# Editing a nanobody against a plasmid stabilization protein

The surface this nanobody covered was mostly helical, with a strand at one edge, and it mixed hydrophobic side chains with acidic ones. It belonged to the target, a plasmid stabilization protein (or possibly one domain of it) from unclassified Bacteroidota. All structures and changes in binding described here came from calculation, not from experiment.

Target sequence: MEIVWSERASQNLHHIYEYIAHDSVYYAERFVSKMVVSIEKQLISFPHTGRFVPELTHTPYHFLKEVIFGNYRILYNPDNLPHKITIIAVVHAKQKIQKLPIEDWVIE

Starting nanobody: QVQLVESGGGLVQPRGSLRLSCAASGFTIDNGFMSWYRQAPGKEREMVSTIFTKISIINYSDSVKGRFTISRDNAKNTVYLHMNSLKPEDTAVYYCNARYGGGDPWGQGTQVTVSS

A model of the two together, with the target as the first chain:
Amino acid sequence: MEIVWSERASQNLHHIYEYIAHDSVYYAERFVSKMVVSIEKQLISFPHTGRFVPELTHTPYHFLKEVIFGNYRILYNPDNLPHKITIIAVVHAKQKIQKLPIEDWVIE
Amino acid sequence: QVQLVESGGGLVQPRGSLRLSCAASGFTIDNGFMSWYRQAPGKEREMVSTIFTKISIINYSDSVKGRFTISRDNAKNTVYLHMNSLKPEDTAVYYCNARYGGGDPWGQGTQVTVSS
């Protein structure tokens, strides 16, 4: 089982890194490292452990699942390709998912 | 045994170029922060560049931005620092550091000297 981070999810992580690094590069590195390690460990062991994203239930993207790390929601596709889990986005818990351009993220 | 070994340092003229290498053993660099630091005589150690090897999150200090490039070759378990447009103030011992979840190892350093 392989975890693939989409371009959008990678940009999300980079933004999070920069935000924290403004105050402390050391803590930014630890936070991002811990997030990635935690997410990948969890999803490799239990690909379907996340819940379906409630905001997407009545959309074409109802298949997306999420897990939580701190104040962030990690949107992922557990089933797109054999042996691959795709991290679609990393968004702050206060973001309104339905306002985000999800369709642009999923087709990548 | 976890180890980082720097190489590629030396004496170079101003505006010259060097490539430093940091070879890692005892762990894989594919999911961690790999960094270059430097320490000039009489000064504190300072960050030069950092890369998160999983997805290429890269940061440079303002003093080297535009002149230095960090990269990695995961197959060789090695991180590089490509240094261009070198200045006398870049003279320092350059250290490689990793933060990979199993520890925070440091290399022993490689000397870079930019002559005037």
């Amino acid at each position: 089982m392989e975890i693939v981070w989409s371009e959008r999810a990678s940009q999300n992580l980079h933004h999070i890194y920069e935000y924290i690094a403004h105050d402390s590069v050391y803590y930014a590195e630890r936070f991002v490292s811990k997030m990635v390690v935690s997410i990948e460990k969890q999803l490799i062991s239990f690909p379907h452990t996340g819940r379906f994203v409630p905001e997407l239930t009545h959309t074409p993207y109802h298949f997306l699942k999420e897990v939580i790390f701190g104040n962030y929601r990690i949107l992922y596709n557990p089933d797109n390709l054999p042996h691959k889990i795709t991290i679609i986005a990393v968004v702050h818990a206060k973001q309104k998912i339905q306002k985000l351009p999800i369709e642009d993220w999923v087709i990548e | 045994q976890v180890q980082l070994v720097e190489s590629g340092g030396g004496l170079v003229q101003p505006r010259g170029s060097l490539r430093l290498s940091c070879a890692a053993s005892g762990f894989t660099i594919d999911n961690g922060f790999m960094s270059w630091y430097r320490q000039a005589p009489g000064k504190e150690r300072e960050m030069v560049s950092t890369i998160f090897t999983k997805i290429s999150i890269i940061n440079y200090s303002d003093s080297v931005k535009g002149r230095f490039t960090i990269s990695r070759d995961n197959a060789k378990n090695t991180v590089y620092l490509h240094m261009n447009s070198l200045k006398p103030e870049d003279t320092a011992v350059y250290y490689c550091n990793a933060r990979y979840g199993g520890g925070d190892p440091w290399g022993q350093g490689t000397q870079v000297t930019v002559s005037s």

Residues are numbered sequentially along each chain, not by an antibody scheme. At the start, the binder's CDR1 residue F33 lay against target Y17, E29, V32 and S33. CDR2 reached from target W5 across L13, H14 and Y17 to V36 and E40, while R99 in CDR3 paired with target E29. Each variant was made from the baseline, the best design up to that point, and compared with it.

## F52Y and K54P

This pair of CDR2 edits was predicted to bind worse. Binder F52 had touched target V32 and V36, and K54 had formed a salt bridge with target E40, but the variant could not be placed reliably. Proline removes the charge and restricts the backbone, while tyrosine brings a hydroxyl to a greasy patch. Either could have been responsible, and both edits were dropped.

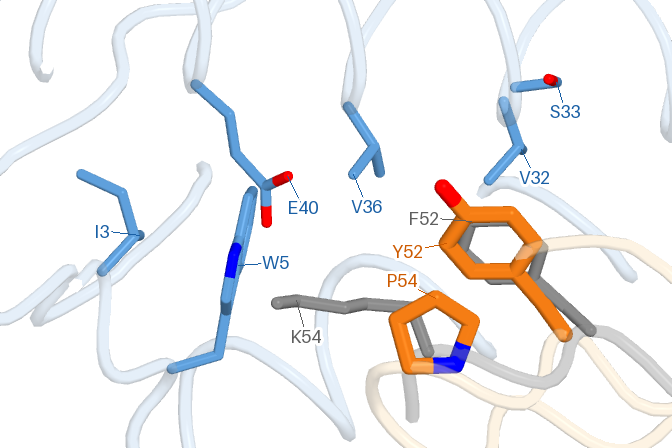
F52Y and K54P near target V32, V36 and E40, with old side chains gray, new ones orange and target residues blue. Each close-up shows one of several predicted models, with close polar atoms joined by dashes; only those that persist from model to model count as bonds in the text.

## F33H

The calculation disfavored F33H, so phenylalanine stayed. Its ring had rested against target Y17, E29, V32 and S33, whereas the histidine variant had no dependable binding geometry. A smaller, more polar ring may have suited this partly hydrophobic site less well.

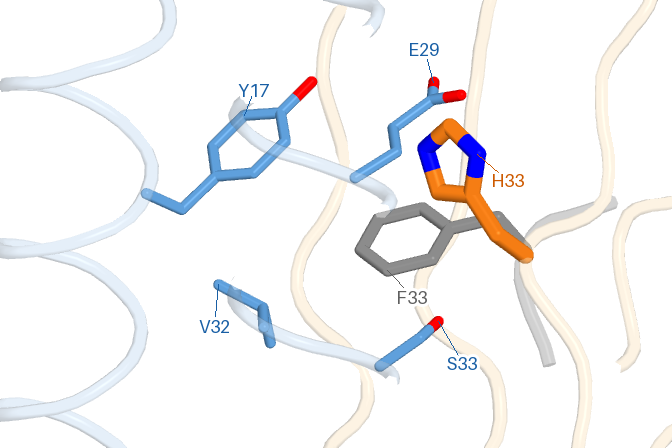
F33H, laid onto the earlier pose, with target Y17, E29, V32 and S33.

## N31Y

With N31Y in CDR1, the modelled interaction got stronger, and the variant became the baseline. Asparagine had only grazed target V36, V37 and E40. Tyrosine settled against them and hydrogen-bonded to E40. Its ring can cover valines while its hydroxyl reaches a carboxylate, a likely reason for the gain.

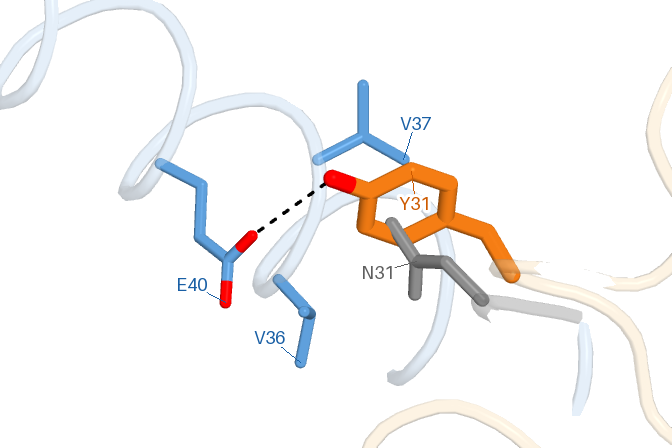
N31Y beside target V36, V37 and E40.

## F33Y

F33Y was predicted to be harmful and was discarded. In place of phenylalanine's contacts with target Y17, E29 and V32, the model gave only an uncertain arrangement. Tyrosine adds just a hydroxyl, so the site may have lacked room or a partner for a polar group.

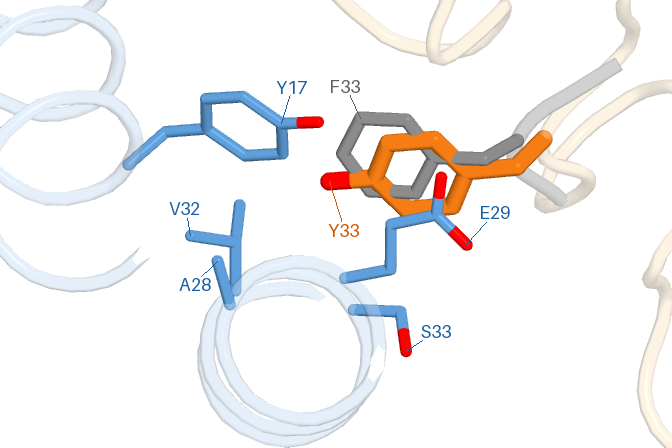
F33Y with target Y17, E29, V32 and S33.

## Y31F and K54T

Together, Y31F and K54T were predicted to bind far worse, and neither was kept. Binder Y31 had hydrogen-bonded to target E40, and K54 had paired with its charge. The edits removed both the hydroxyl and the positive charge, which may explain why no trustworthy pose emerged, though this variant alone could not divide the blame.

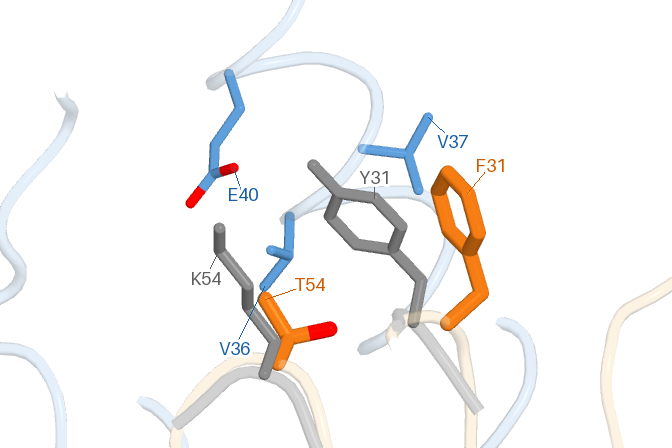
Y31F and K54T, laid onto the earlier pose, with target V36, V37 and E40.

## F33V

The calculation strongly disfavored F33V, and the baseline stood. The variant's position on the target was unresolved. Valine is hydrophobic but probably too short to span target Y17, E29 and V32 as phenylalanine had. Taken with histidine and tyrosine, this suggested a need for a large, nonpolar ring.

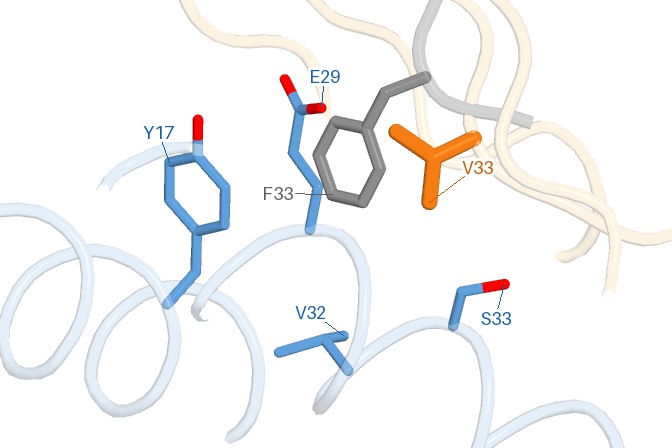
F33V near target Y17, E29, V32 and S33.

## Y31F

On its own, Y31F weakened the modelled interaction and was set aside. The ring still covered target V36 and V37, but its contact with E40, hydrogen bond included, disappeared. This pointed to a real role for the hydroxyl. The larger predicted loss in the earlier pair suggested that K54T had added harm of its own.

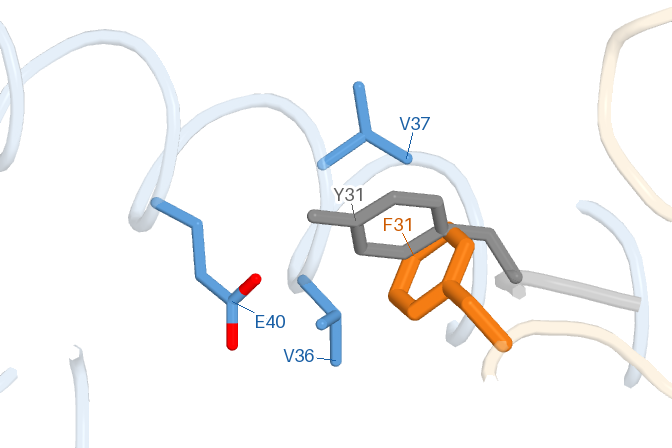
Y31F with target V36, V37 and E40.

## N59V

N59V in CDR2 was predicted to be helpful and was carried forward. Asparagine had hydrogen-bonded to target H14, whereas valine leaned against target Y17. An exposed hydrogen bond competes with water, so covering an aromatic ring may have been worth more here.

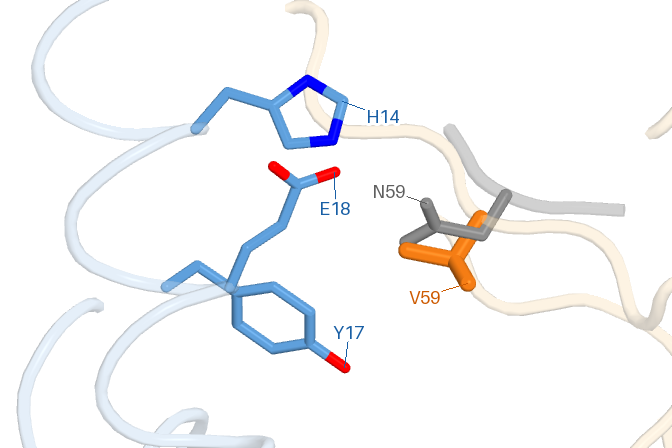
N59V near target H14, Y17 and E18.

## I57L

Changing CDR2's I57 to leucine gave a variant predicted to bind worse, so isoleucine remained. Leucine kept target H14 and Y17 but lost L13, and binder Y31 lost touch with target V36. These side chains are the same size but branch differently, which suggested that shape mattered.

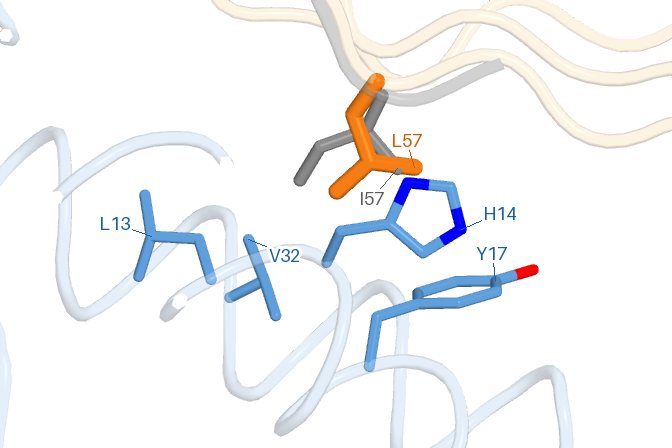
I57L with target L13, H14, Y17 and V32.

## K54R

The calculation favored K54R, which joined the baseline. Arginine kept lysine's close contact and salt bridge with target E40 and added a hydrogen bond to the backbone of target I3, in the strand. Its broad guanidinium group can donate hydrogen bonds in several directions, probably letting it serve both partners.

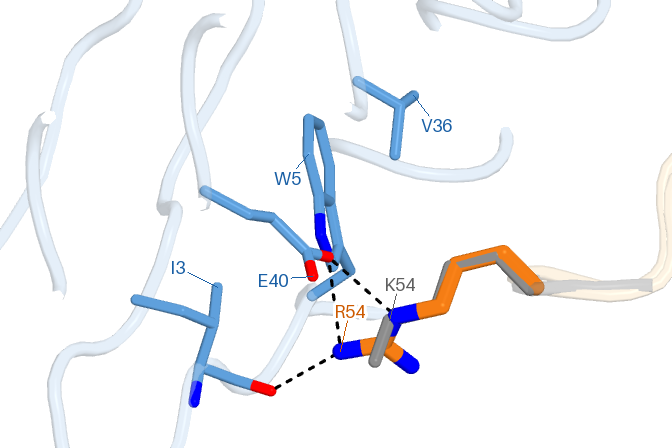
K54R with target I3, W5, V36 and E40.

## G103L

G103L in CDR3 was predicted to be harmless but no improvement, and it was not retained. Neither glycine nor leucine held a steady contact with the target, so the added bulk apparently had nothing to cover. Elsewhere, binder I55 lost its contact with target S10.

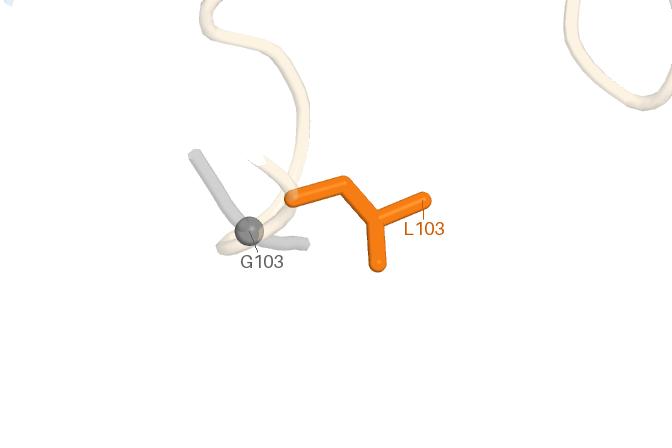
G103L, with no target residue close enough to draw.

## I57A

The modelled interaction became much weaker with I57A, and the edit was rejected. Isoleucine had fitted against target L13, H14 and Y17, but alanine touched only S10 in a shifted pose. Binder Y31, F52 and R54 also lost packing with target V37, S33 and E40, respectively. Isoleucine's bulk thus seemed to help seat the whole nanobody.

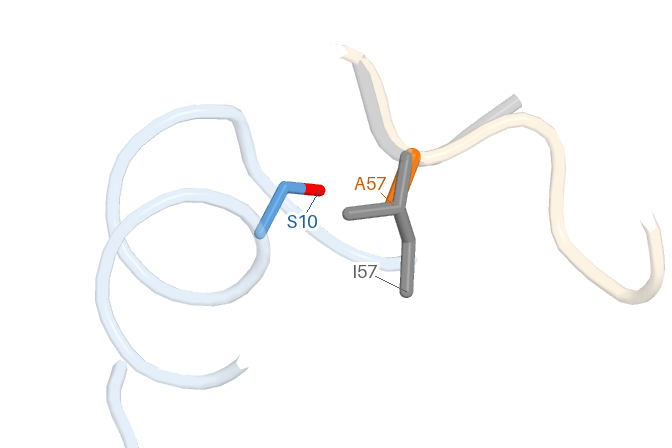
I57A near target S10, with the old binder laid onto the new pose.

## I55V and I58T

These CDR2 edits together were predicted to bind better and made the new baseline. Binder I55 had touched target W5 and S10, while valine touched W5 and L13, a more hydrophobic pairing. Binder I58 had only brushed target H14, while threonine made a backbone hydrogen bond to it. Either change might have helped, and neither was tried alone.

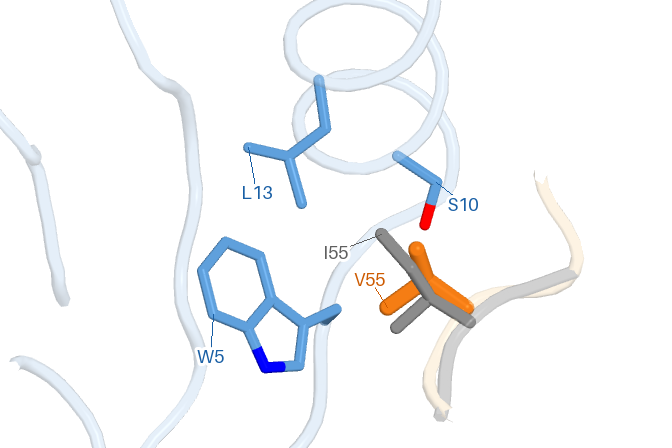
I55V with target W5, S10 and L13.

## Y100D

Y100D in CDR3 was disfavored by the calculation and left behind. Tyrosine had made no lasting target contact, and aspartate only skimmed target S33. The contacts did not explain the result, although the ring may have supported the loop's shape.

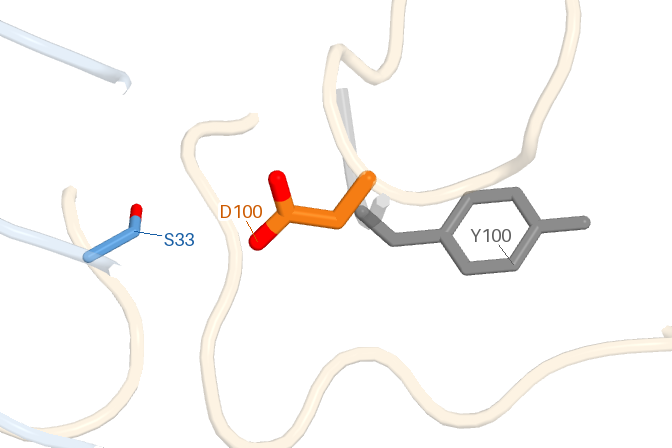
Y100D near target S33.

## Y31R

Y31R was predicted to bind worse, so tyrosine stayed. Arginine formed a salt bridge with target E40 but gave up the packing against V36 and V37. Binder V55 gained target S10, while F52 lost target S33 and R54 lost target V36. With phenylalanine also disfavored, position 31 appeared to need both a ring and a polar tip.

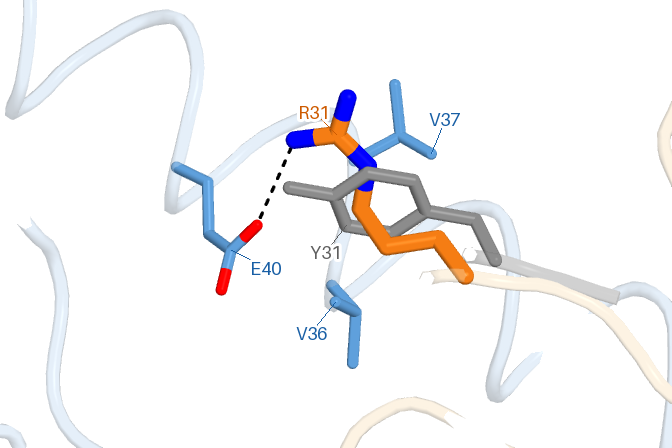
Y31R with target V36, V37 and E40.

## G102D

G102D in CDR3 was predicted to be harmful and was not adopted. Glycine had no steady partner, whereas aspartate formed a salt bridge with target R30, so the contacts alone did not account for the loss. Giving up glycine's flexibility may have cost more than the charge pair returned.

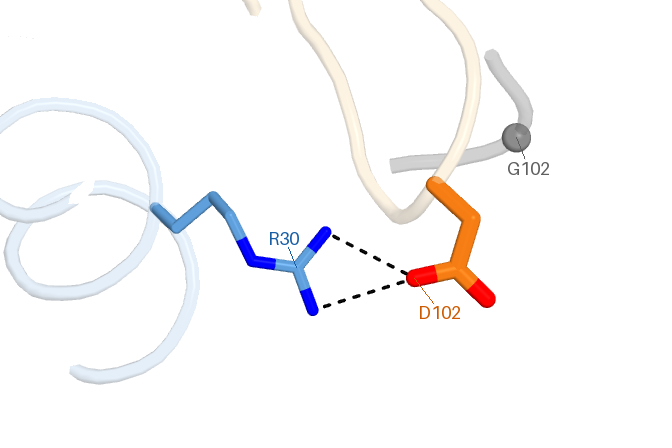
G102D and target R30, with the old binder laid onto the new pose.

## D104E

D104E left the modelled interaction essentially unchanged, and aspartate was retained. This CDR3 edit lengthened the side chain while keeping its charge, and neither form consistently reached the target.

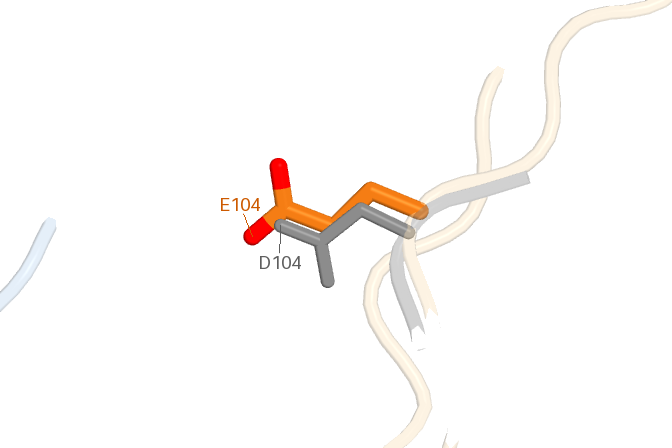
D104E, with no target residue near enough to show.

## F52S

F52S was predicted to bind far worse and was dropped. Phenylalanine had covered target V32, S33 and V36, while serine held no stable contact. Binder R99 gained contact with target Y26, but that apparently could not make up for uncovering the valines.

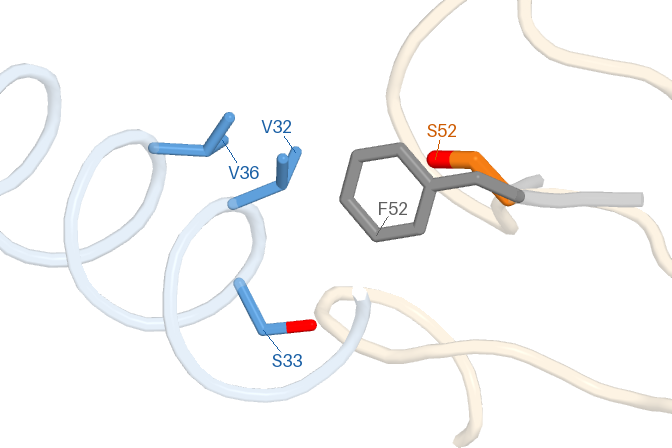
F52S with target V32, S33 and V36.

## What the predictions favor on this target

The best design carried N31Y, K54R, I55V, I58T and N59V. It was predicted to bind far better than the start, with a confidently modelled interface.

Final nanobody: QVQLVESGGGLVQPRGSLRLSCAASGFTIDYGFMSWYRQAPGKEREMVSTIFTRVSITVYSDSVKGRFTISRDNAKNTVYLHMNSLKPEDTAVYYCNARYGGGDPWGQGTQVTVSS

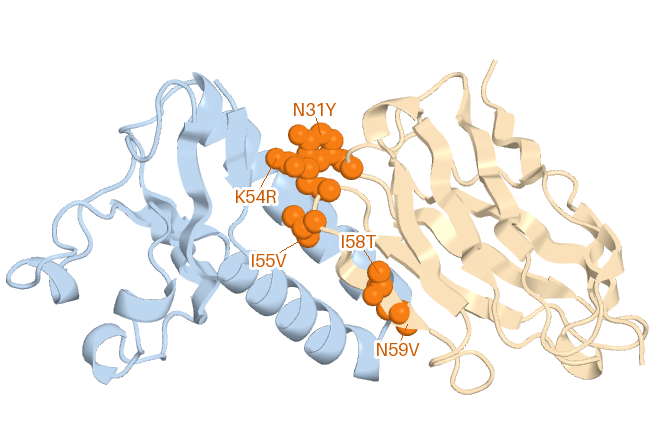
The final complex, with the target pale blue, the binder pale orange and side chains that differ from the start as orange spheres.

The predictions favor a well-fitted hydrophobic center built from CDR1 and CDR2. That means phenylalanine at binder position 33 against target Y17 and V32, phenylalanine at 52 over target V32 and V36, and isoleucine at 57 against target L13, H14 and Y17. Valine at binder position 59 adds cover for target Y17. Binder V55 and T58 are favored as a pair, meeting target W5, L13 and H14.

Around target E40, the calculations favor side chains that do more than one job. Binder Y31 covers target V36 and V37 while hydrogen-bonding to E40, and binder R54 links that glutamate to the target's I3 backbone. Binder R99 pairs with target E29, though it was never varied.

The predictions argue against shrinking binder positions 33, 52 or 57, putting a polar ring at 33, changing the branching at 57, or giving up the ring or hydroxyl at 31. None of the CDR3 edits helped in the models, and aspartate at 100 or 102 is best avoided, even where it offers a new salt bridge.